Student: The target is a PDZ domain-containing protein from Euteleostomi, with this sequence: MSKVIQKKNHWITKVNDCLVIRGACRELNVDLRGGAEHGEFAYIGQVREDAVVYQDGKLCEGELLLEVEGLPVSGLPLYDILNVIKFCKDPVRLKTVRQAGSLEFSPGIDMKPA

The starting binder is a nanobody, numbered sequentially along its chain: DVQLVESGGGLVQPGGSLRLSCAASGFTFSYYTMGWFRQAPGKEREFIGTIFSPGGLEWYAVSEKGRFTISRDNSKNTLYLQMNSLRPEDTAVYYCARANLSAPPGEYDYWGQGTLVTVSS

Backbone model:
């Protein structure tokens, strides 16, 4: 394993704030996965790029979910997280963290294209 | 049989406070996420907030700016709603409800009969 791959991991620990608009259909168009009932932290699954609408920020598959509407979600079952999303108003506020992968990323550049 | 019984409603002046209780029986209370709802005359039922079973964390859907606090006492099988700085707009029947863990998230399967809160000038 080359040192180049490992040396880039430390700069990608930025918390991401995202606002998602669901509109009249009340669909997030972002899959949430994991949760305490599976012994996992909740994380972002598939993002329907053709349907998701952001007011601010973006979500990428694999990001760990830290907060929903200000609620810390570590340790919650996915059921409770989805309950919050069902009853909140648009925009839905999500706080995530990008996991520092072992893959190389360009310094100071967008980590994930839109 | 699952039962939820609200109490503590009544007439209160604007700016006053009330503490509502919801006595639960017929199920393992500590396993369930619980919610509070209200229904004002002529309006649809409104979700106030929830309190989760593990850890007792709370989340509030209503923008009441910290006037309402949900709590639970698992040793007494009781859910609470503390309401402060009450306004006439808070006049409603208040319901507690148990989350339906077998249904899609956000569904509640058992409800109390409600307790009336009247805030009048």
């Amino acid at each position: 394993m080359s040192k180049v791959i490992q040396k880039k991991n430390h700069w990608i620990t930025k918390v991401n704030d995202c606002l998602v608009i669901r509109g009249a259909c009340r669909e997030l168009n972002v899959d949430l996965r994991g949760g305490a009932e599976h012994g996992e932290f909740a994380y972002i699954g598939q993002v329907r790029e053709d349907a998701v609408v952001y007011q601010d920020g973006k979500l990428c598959e694999g990001e760990l979910l830290l907060e929903v509407e200000g609620l810390p979600v570590s340790g919650l079952p996915l059921y409770d997280i989805l309950n919050v999303i069902k009853f909140c108003k648009d925009p839905v506020r999500l706080k995530t963290v990008r996991q520092a992968g072992s893959l190389e990323f360009s310094p100071g550049i967008d980590m994930k294209p839109a | 049989d699952v039962q939820l019984v609200e109490s503590g409603g009544g007439l209160v002046q604007p700016g006053g406070s009330l503490r509502l209780s919801c006595a639960a029986s017929g199920f393992t209370f500590s396993y369930y996420t619980m919610g509070w709802f209200r229904q004002a005359p002529g309006k649809e039922r409104e979700f106030i907030g929830t309190i989760f079973s593990p850890g007792g964390l709370e989340w509030y859907a209503v923008s009441e700016k910290g006037r309402f606090t949900i709590s639970r006492d698992n040793s007494k099988n009781t859910l609470y709603l503390q309401m402060n700085s009450l306004r006439p707009e808070d006049t409603a029947v208040y319901y507690c409800a148990r989350a339906n863990l077998s249904a899609p998230p956000g569904e509640y399967d058992y409800w109390g009969q409600g307790t009336l809160v009247t805030v009048s000038s």

Tutor: All structures and outcomes here are computed, and none has been checked by experiment.

Student: The first candidate has P54S, in the binder's CDR2. What does it do?

Tutor: It is expected to help, and it becomes the current lead. The proline only grazes target P77 and D80, and the serine has no lasting contact, while binder F52 loses its packing against target V84. These contacts don't explain the gain.

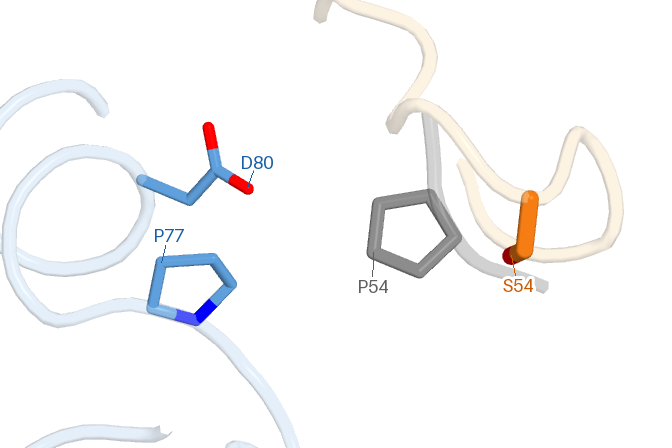
P54S beside target P77 and D80, with the old side chain in gray, the new one in orange and target residues in blue. Here and below, any dashes link polar atoms that lie close in one sampled model; the text goes by what most predictions agree on, which may be fewer bonds.

Student: What about E107A, in CDR3?

Tutor: Predicted affinity decreases, so the glutamate stays. In the current lead it forms a salt bridge with target K86, which alanine cannot do. Losing that charge pair may matter in this version of the loop, but the candidate has no reliable bound structure to confirm it.

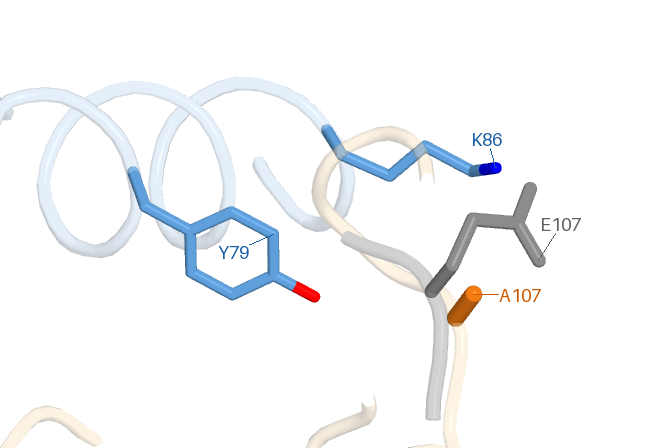
E107A with target Y79 and K86.

Student: And Y108H, one position along?

Tutor: That comes out ahead in the prediction and is carried forward. The tyrosine hydrogen-bonds to target N83 and rests against both it and target F87, whereas the smaller histidine keeps only the F87 contact. Meanwhile, the backbone of binder G106 picks up a hydrogen bond to N83, and binder F52 regains target V84. The benefit may come from how these other residues settle.

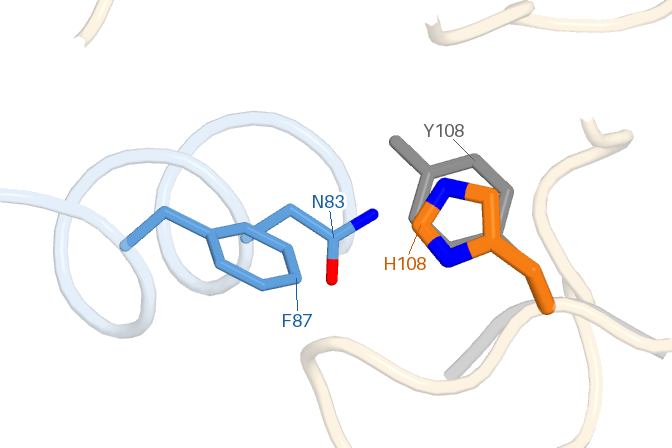
Y108H with target N83 and F87.

Student: How does L57Y in CDR2 fare together with G106T in CDR3?

Tutor: The candidate is a far poorer predicted binder, and neither mutation is kept. In the current lead, L57 lies against target L71 and the G106 backbone bonds to target N83. Both replacements add bulk, but the candidate cannot be placed on the target with confidence, and I can't separate their effects.

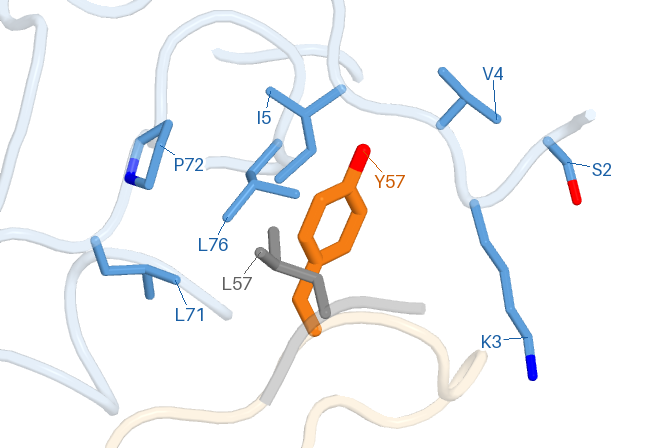
L57Y with target L71, P72 and L76, and the target's S2 to I5 stretch.

Student: Suppose each CDR gets one mutation: T33A, L57R and N100S.

Tutor: That is expected to hurt badly, so the current lead stands. Binder T33 hydrogen-bonds to target D80, L57 touches target L71, and N100 has no consistent partner. Alanine lacks the hydroxyl needed for the D80 bond, which makes it a suspect. With three mutations and no trustworthy model of the complex, that is only an inference.

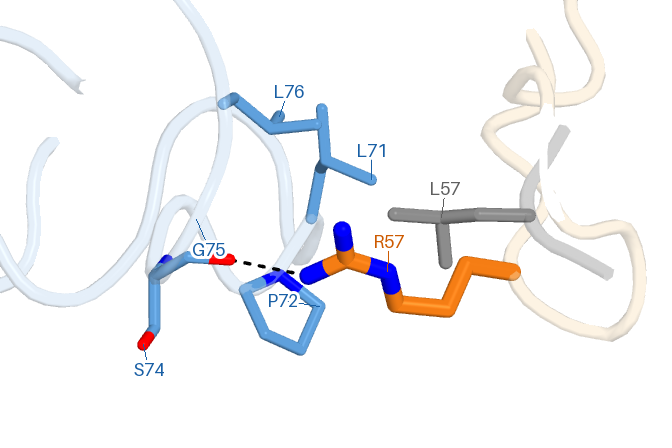
L57R with target L71, P72, S74, G75 and L76.

Student: What happens with two glycines in CDR3, P105G and E107G?

Tutor: Predicted affinity decreases sharply, and the pair is dropped. Binder P105 sits against target L82, while E107 no longer has a steady contact in the current lead. The candidate's binding position is uncertain. Glycines on both sides of G106 would make three in a row, which may leave the loop too flexible.

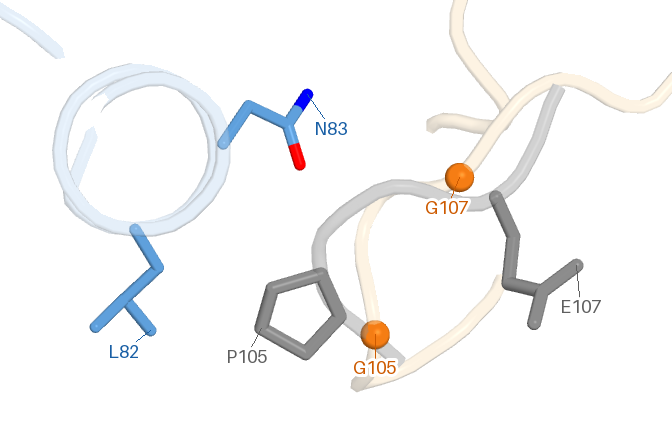
P105G and E107G laid onto the earlier design's pose, with target L82 and N83.

Student: And G106V by itself?

Tutor: It comes out far behind, so G106 stays. The glycine bonds to target N83 through its backbone, and no dependable bound structure emerges with valine. A branched side chain may crowd that close approach, or disfavor a backbone shape that glycine adopts easily.

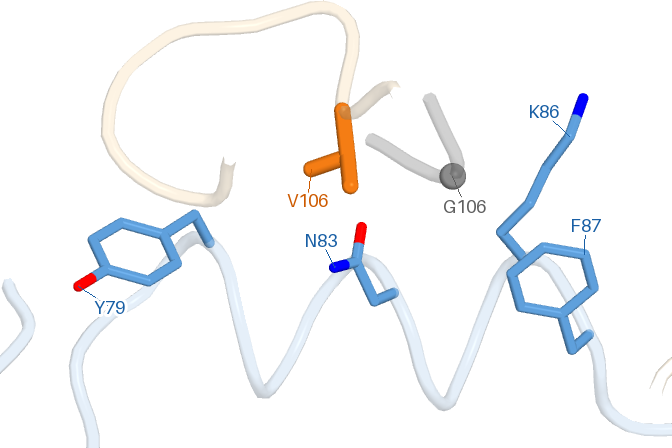
G106V laid onto the earlier design's pose, with target Y79, N83, K86 and F87.

Student: What about T33S in CDR1, with L101R and P105G in CDR3?

Tutor: This is expected to be a stronger binder, and it becomes the current lead. Serine preserves the hydrogen bond to target D80, though not threonine's packing. Arginine lies against target Y79, as leucine does, and adds a hydrogen bond to it. Glycine trades proline's packing on target L82 for a light brush with Y79 and L82, and the backbone bond of binder G106 moves from target N83 to K86. This comparison alone can't divide the credit.

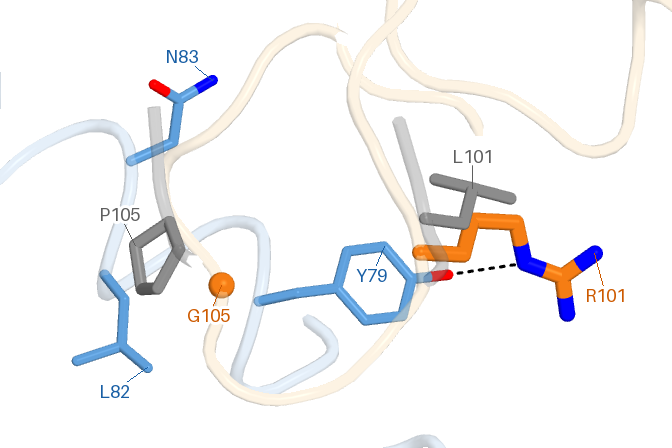
P105G and L101R with target Y79, L82 and N83.

Student: What if R101L puts the leucine back?

Tutor: That gives a poorer predicted binder, so R101 remains. Leucine still packs against target Y79, but the hydrogen bond disappears. This isolates a contribution from arginine, probably because its long chain can lie along the tyrosine ring while its polar tip offers a bond.

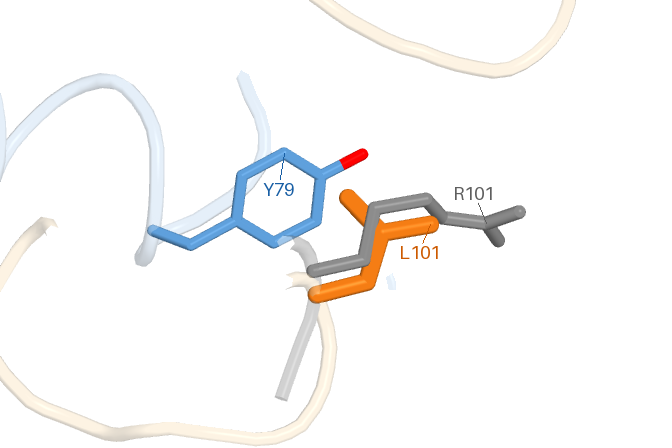
R101L with target Y79.

Student: How do A99G, G105Y and G106R do together in CDR3?

Tutor: They are expected to hurt a great deal, and none is kept. Binder position 99 loses its slight contact with target N83, and tyrosine at 105 finds no stable partner. Arginine at 106 retains the backbone bond to target K86. Binder L57 even gains target L76, and the E107 backbone gains a bond to N83. The contacts don't account for so large a drop, though strain in the loop might.

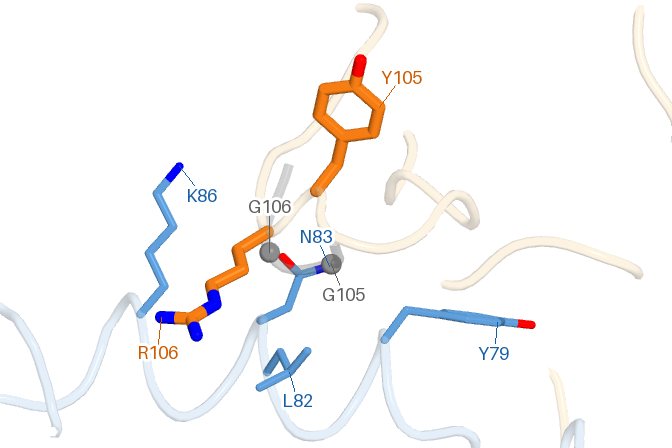
G106R and G105Y with target Y79, L82, N83 and K86.

Student: What does E107Q do?

Tutor: Predicted affinity is about the same, and the current lead is unchanged. The glutamate now only skims target K86, and the glutamine only skims target N83. With no salt bridge to lose, the negative charge seems dispensable here.

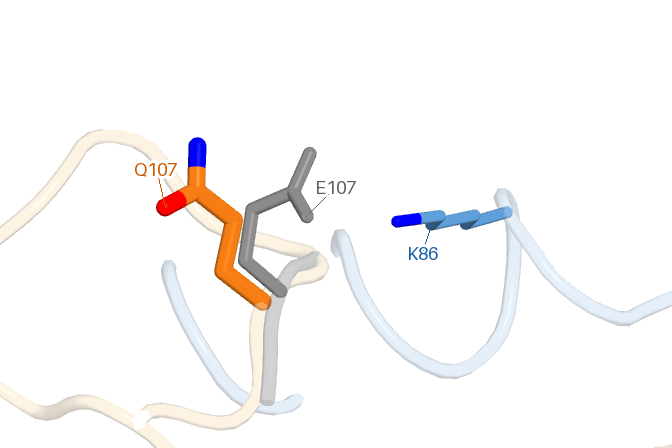
E107Q with target K86.

Student: And a larger side chain at 99, with A99H?

Tutor: It comes out roughly level in the prediction, so alanine stays. Alanine hardly reaches target N83, whereas histidine packs against target Y79, D80 and N83 and hydrogen-bonds to D80 and the Y79 backbone. Binder T50 also gains a bond to N83. The cost of burying polar groups may cancel the benefit, since extra contacts need not make a better interface.

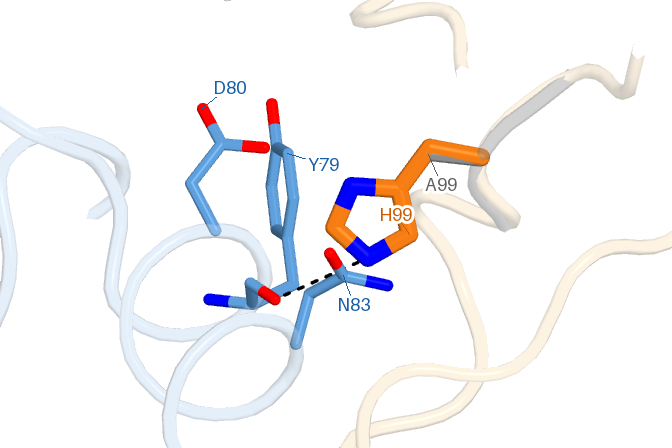
A99H with target Y79, D80 and N83.

Student: What about F52Y in CDR2, along with E107Q and H108Q?

Tutor: The candidate is expected to be a much weaker binder and is set aside. In the current lead, F52 nestles against target L71, L76, D80 and V84, and H108 meets target F87. The candidate's own contacts can't be read reliably. Since E107Q alone changes little, suspicion falls on the other two mutations.

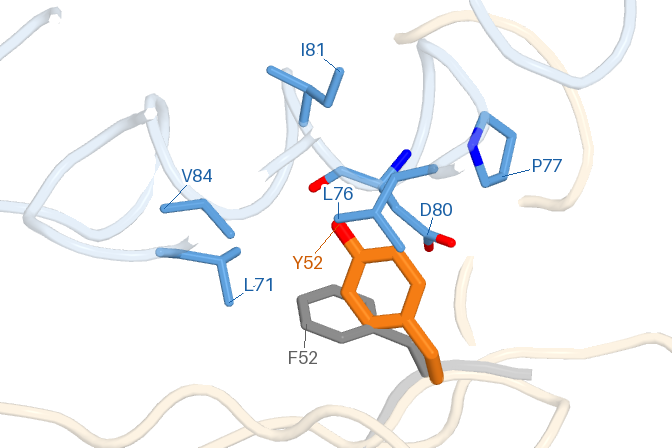
F52Y laid onto the earlier design's pose, with target L71, L76, P77, D80, I81 and V84.

Student: Then what does F52Y do alone?

Tutor: Predicted affinity decreases steeply, so F52 is retained. Tyrosine keeps target L71 and D80 but loses L76 and V84. New hydrogen bonds, from binder T50 to target N83 and from binder W59 to the backbone of target E69, don't compensate. This largely hydrophobic patch probably accommodates the added hydroxyl poorly.

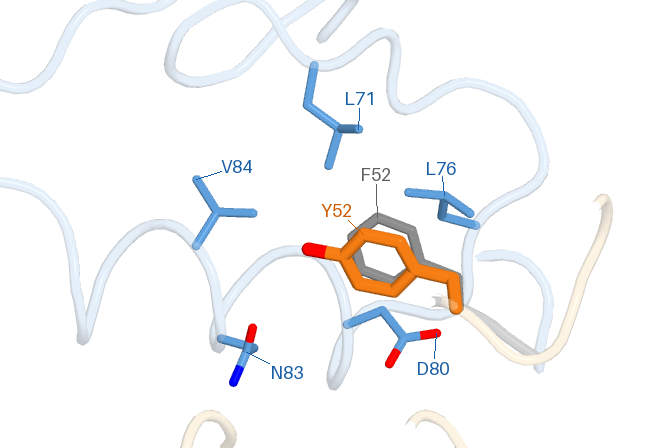
F52Y with target L71, L76, D80, N83 and V84.

Student: How about N100T with E107I, both in CDR3?

Tutor: That is a better predicted binder, and both mutations join the current lead. Before and after, position 100 only brushes target Y79 and position 107 only brushes target K86, so the contacts offer no explanation. Both new side chains branch near the backbone and might steady the loop, but neither can be credited alone.

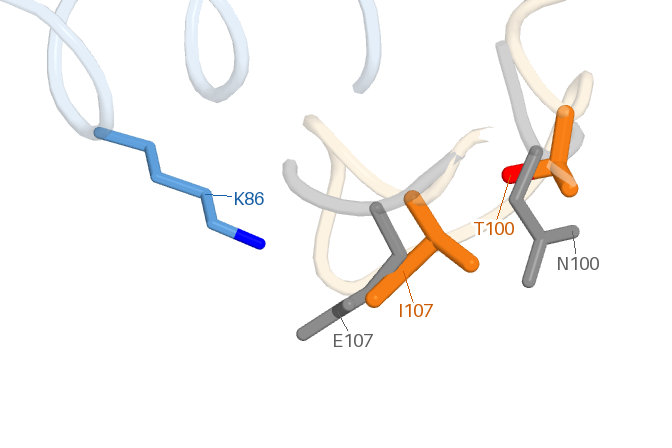
N100T and E107I with target K86.

Student: And G105T, in the same loop?

Tutor: It comes out behind in the prediction, and glycine stays. Glycine lightly touches target Y79, L82, N83 and K86, while threonine settles against L82 alone. A side chain here may shift the present loop away from its best fit along the target helix.

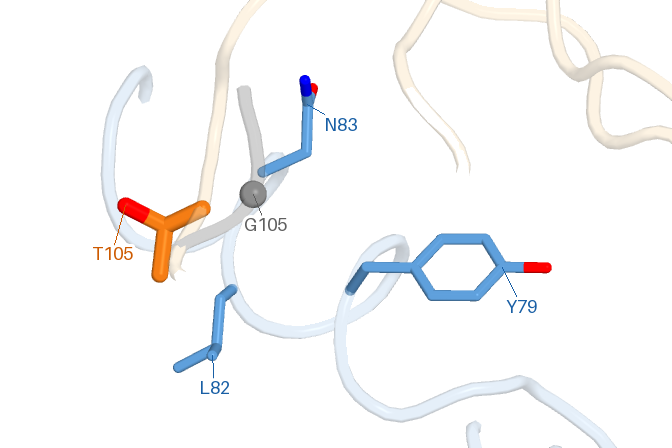
G105T with target Y79, L82 and N83.

Student: What if H108Y restores the starting tyrosine?

Tutor: It is expected to make little difference, so histidine is kept. Both rings lie against target F87, and tyrosine adds packing and a hydrogen bond with target N83. Histidine's earlier advantage apparently depends on the surrounding residues, several of which now differ.

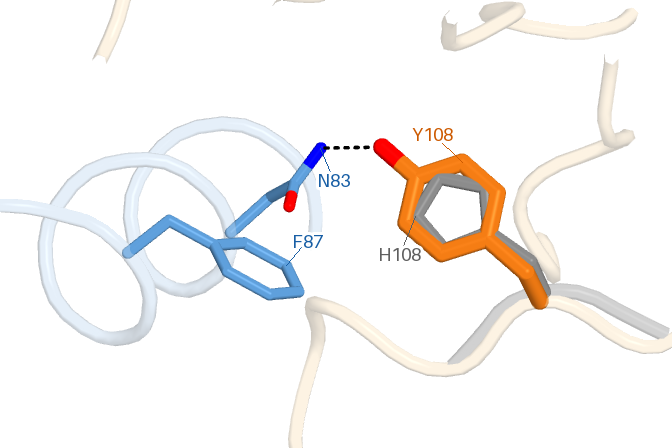
H108Y with target N83 and F87.

Student: What does L57R do on its own?

Tutor: Predicted affinity hardly moves, and leucine stays. Arginine keeps the contact with target L71, reaches target L76 and hydrogen-bonds to the target backbone at P72 and S74. Those gains may be offset by the cost of pinning down a flexible, charged chain. It also suggests that L57R alone doesn't explain the large drop seen alongside T33A and N100S.

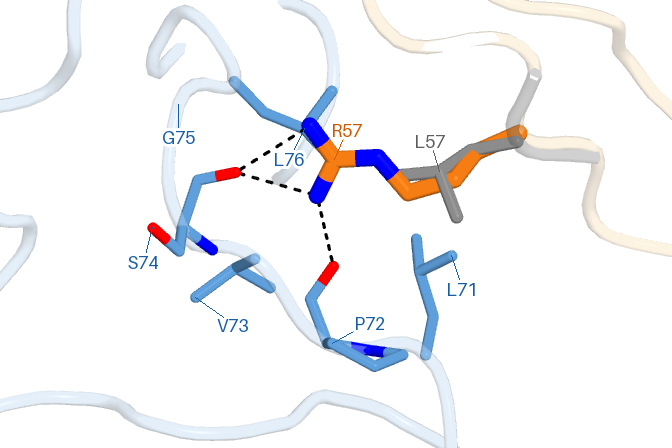
L57R with target L71, P72, V73, S74, G75 and L76.

Student: Which candidate is best overall?

Tutor: The one carrying T33S, P54S, N100T, L101R, P105G, E107I and Y108H. It is expected to be a far stronger binder than the start, and its interface is modelled with confidence. Its sequence is: DVQLVESGGGLVQPGGSLRLSCAASGFTFSYYSMGWFRQAPGKEREFIGTIFSSGGLEWYAVSEKGRFTISRDNSKNTLYLQMNSLRPEDTAVYYCARATRSAPGGIHDYWGQGTLVTVSS

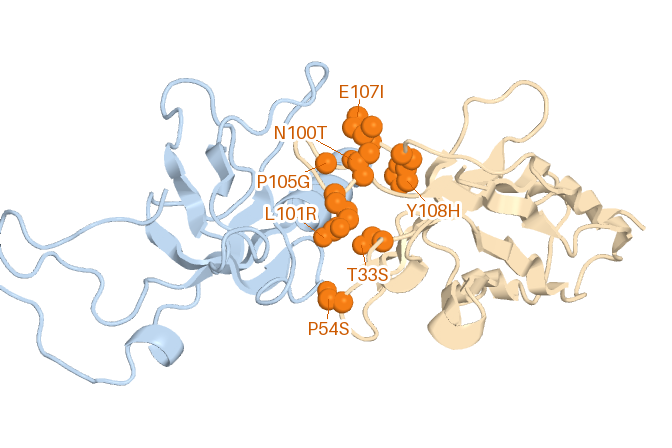
The whole final complex, with the target in pale blue, the binder in pale orange and side chains that differ from the start as orange spheres.

Student: So what does this target want from a binder?

Tutor: The predictions favor hydrophobic and aromatic cover for target L71, L76, V84 and F87. Binder F52 is the clearest case, since even tyrosine is a poor substitute. Binder W59 spans target E69, L71, V84, F87 and C88, and framework F37 and F47 also meet F87, though no candidate varies these three binder residues. Histidine or tyrosine at binder position 108 serves against F87, and leucine or arginine at 57 serves against L71.

Around that core, they favor a small hydroxyl side chain at binder position 33 to bond with target D80, and arginine over leucine at 101 against target Y79. Glycine suits 106, whose backbone bonds to the target helix, and it is preferred to threonine at 105. Position 107 needs no negative charge in the final loop.

The changes they disfavor are a hydroxyl on the ring at 52, bulk at 106 and a run of glycines from 105 to 107. They also give no reason to add hydrogen bonds for their own sake, as extra ones at 57, 99 and 108 leave predicted affinity about where it is.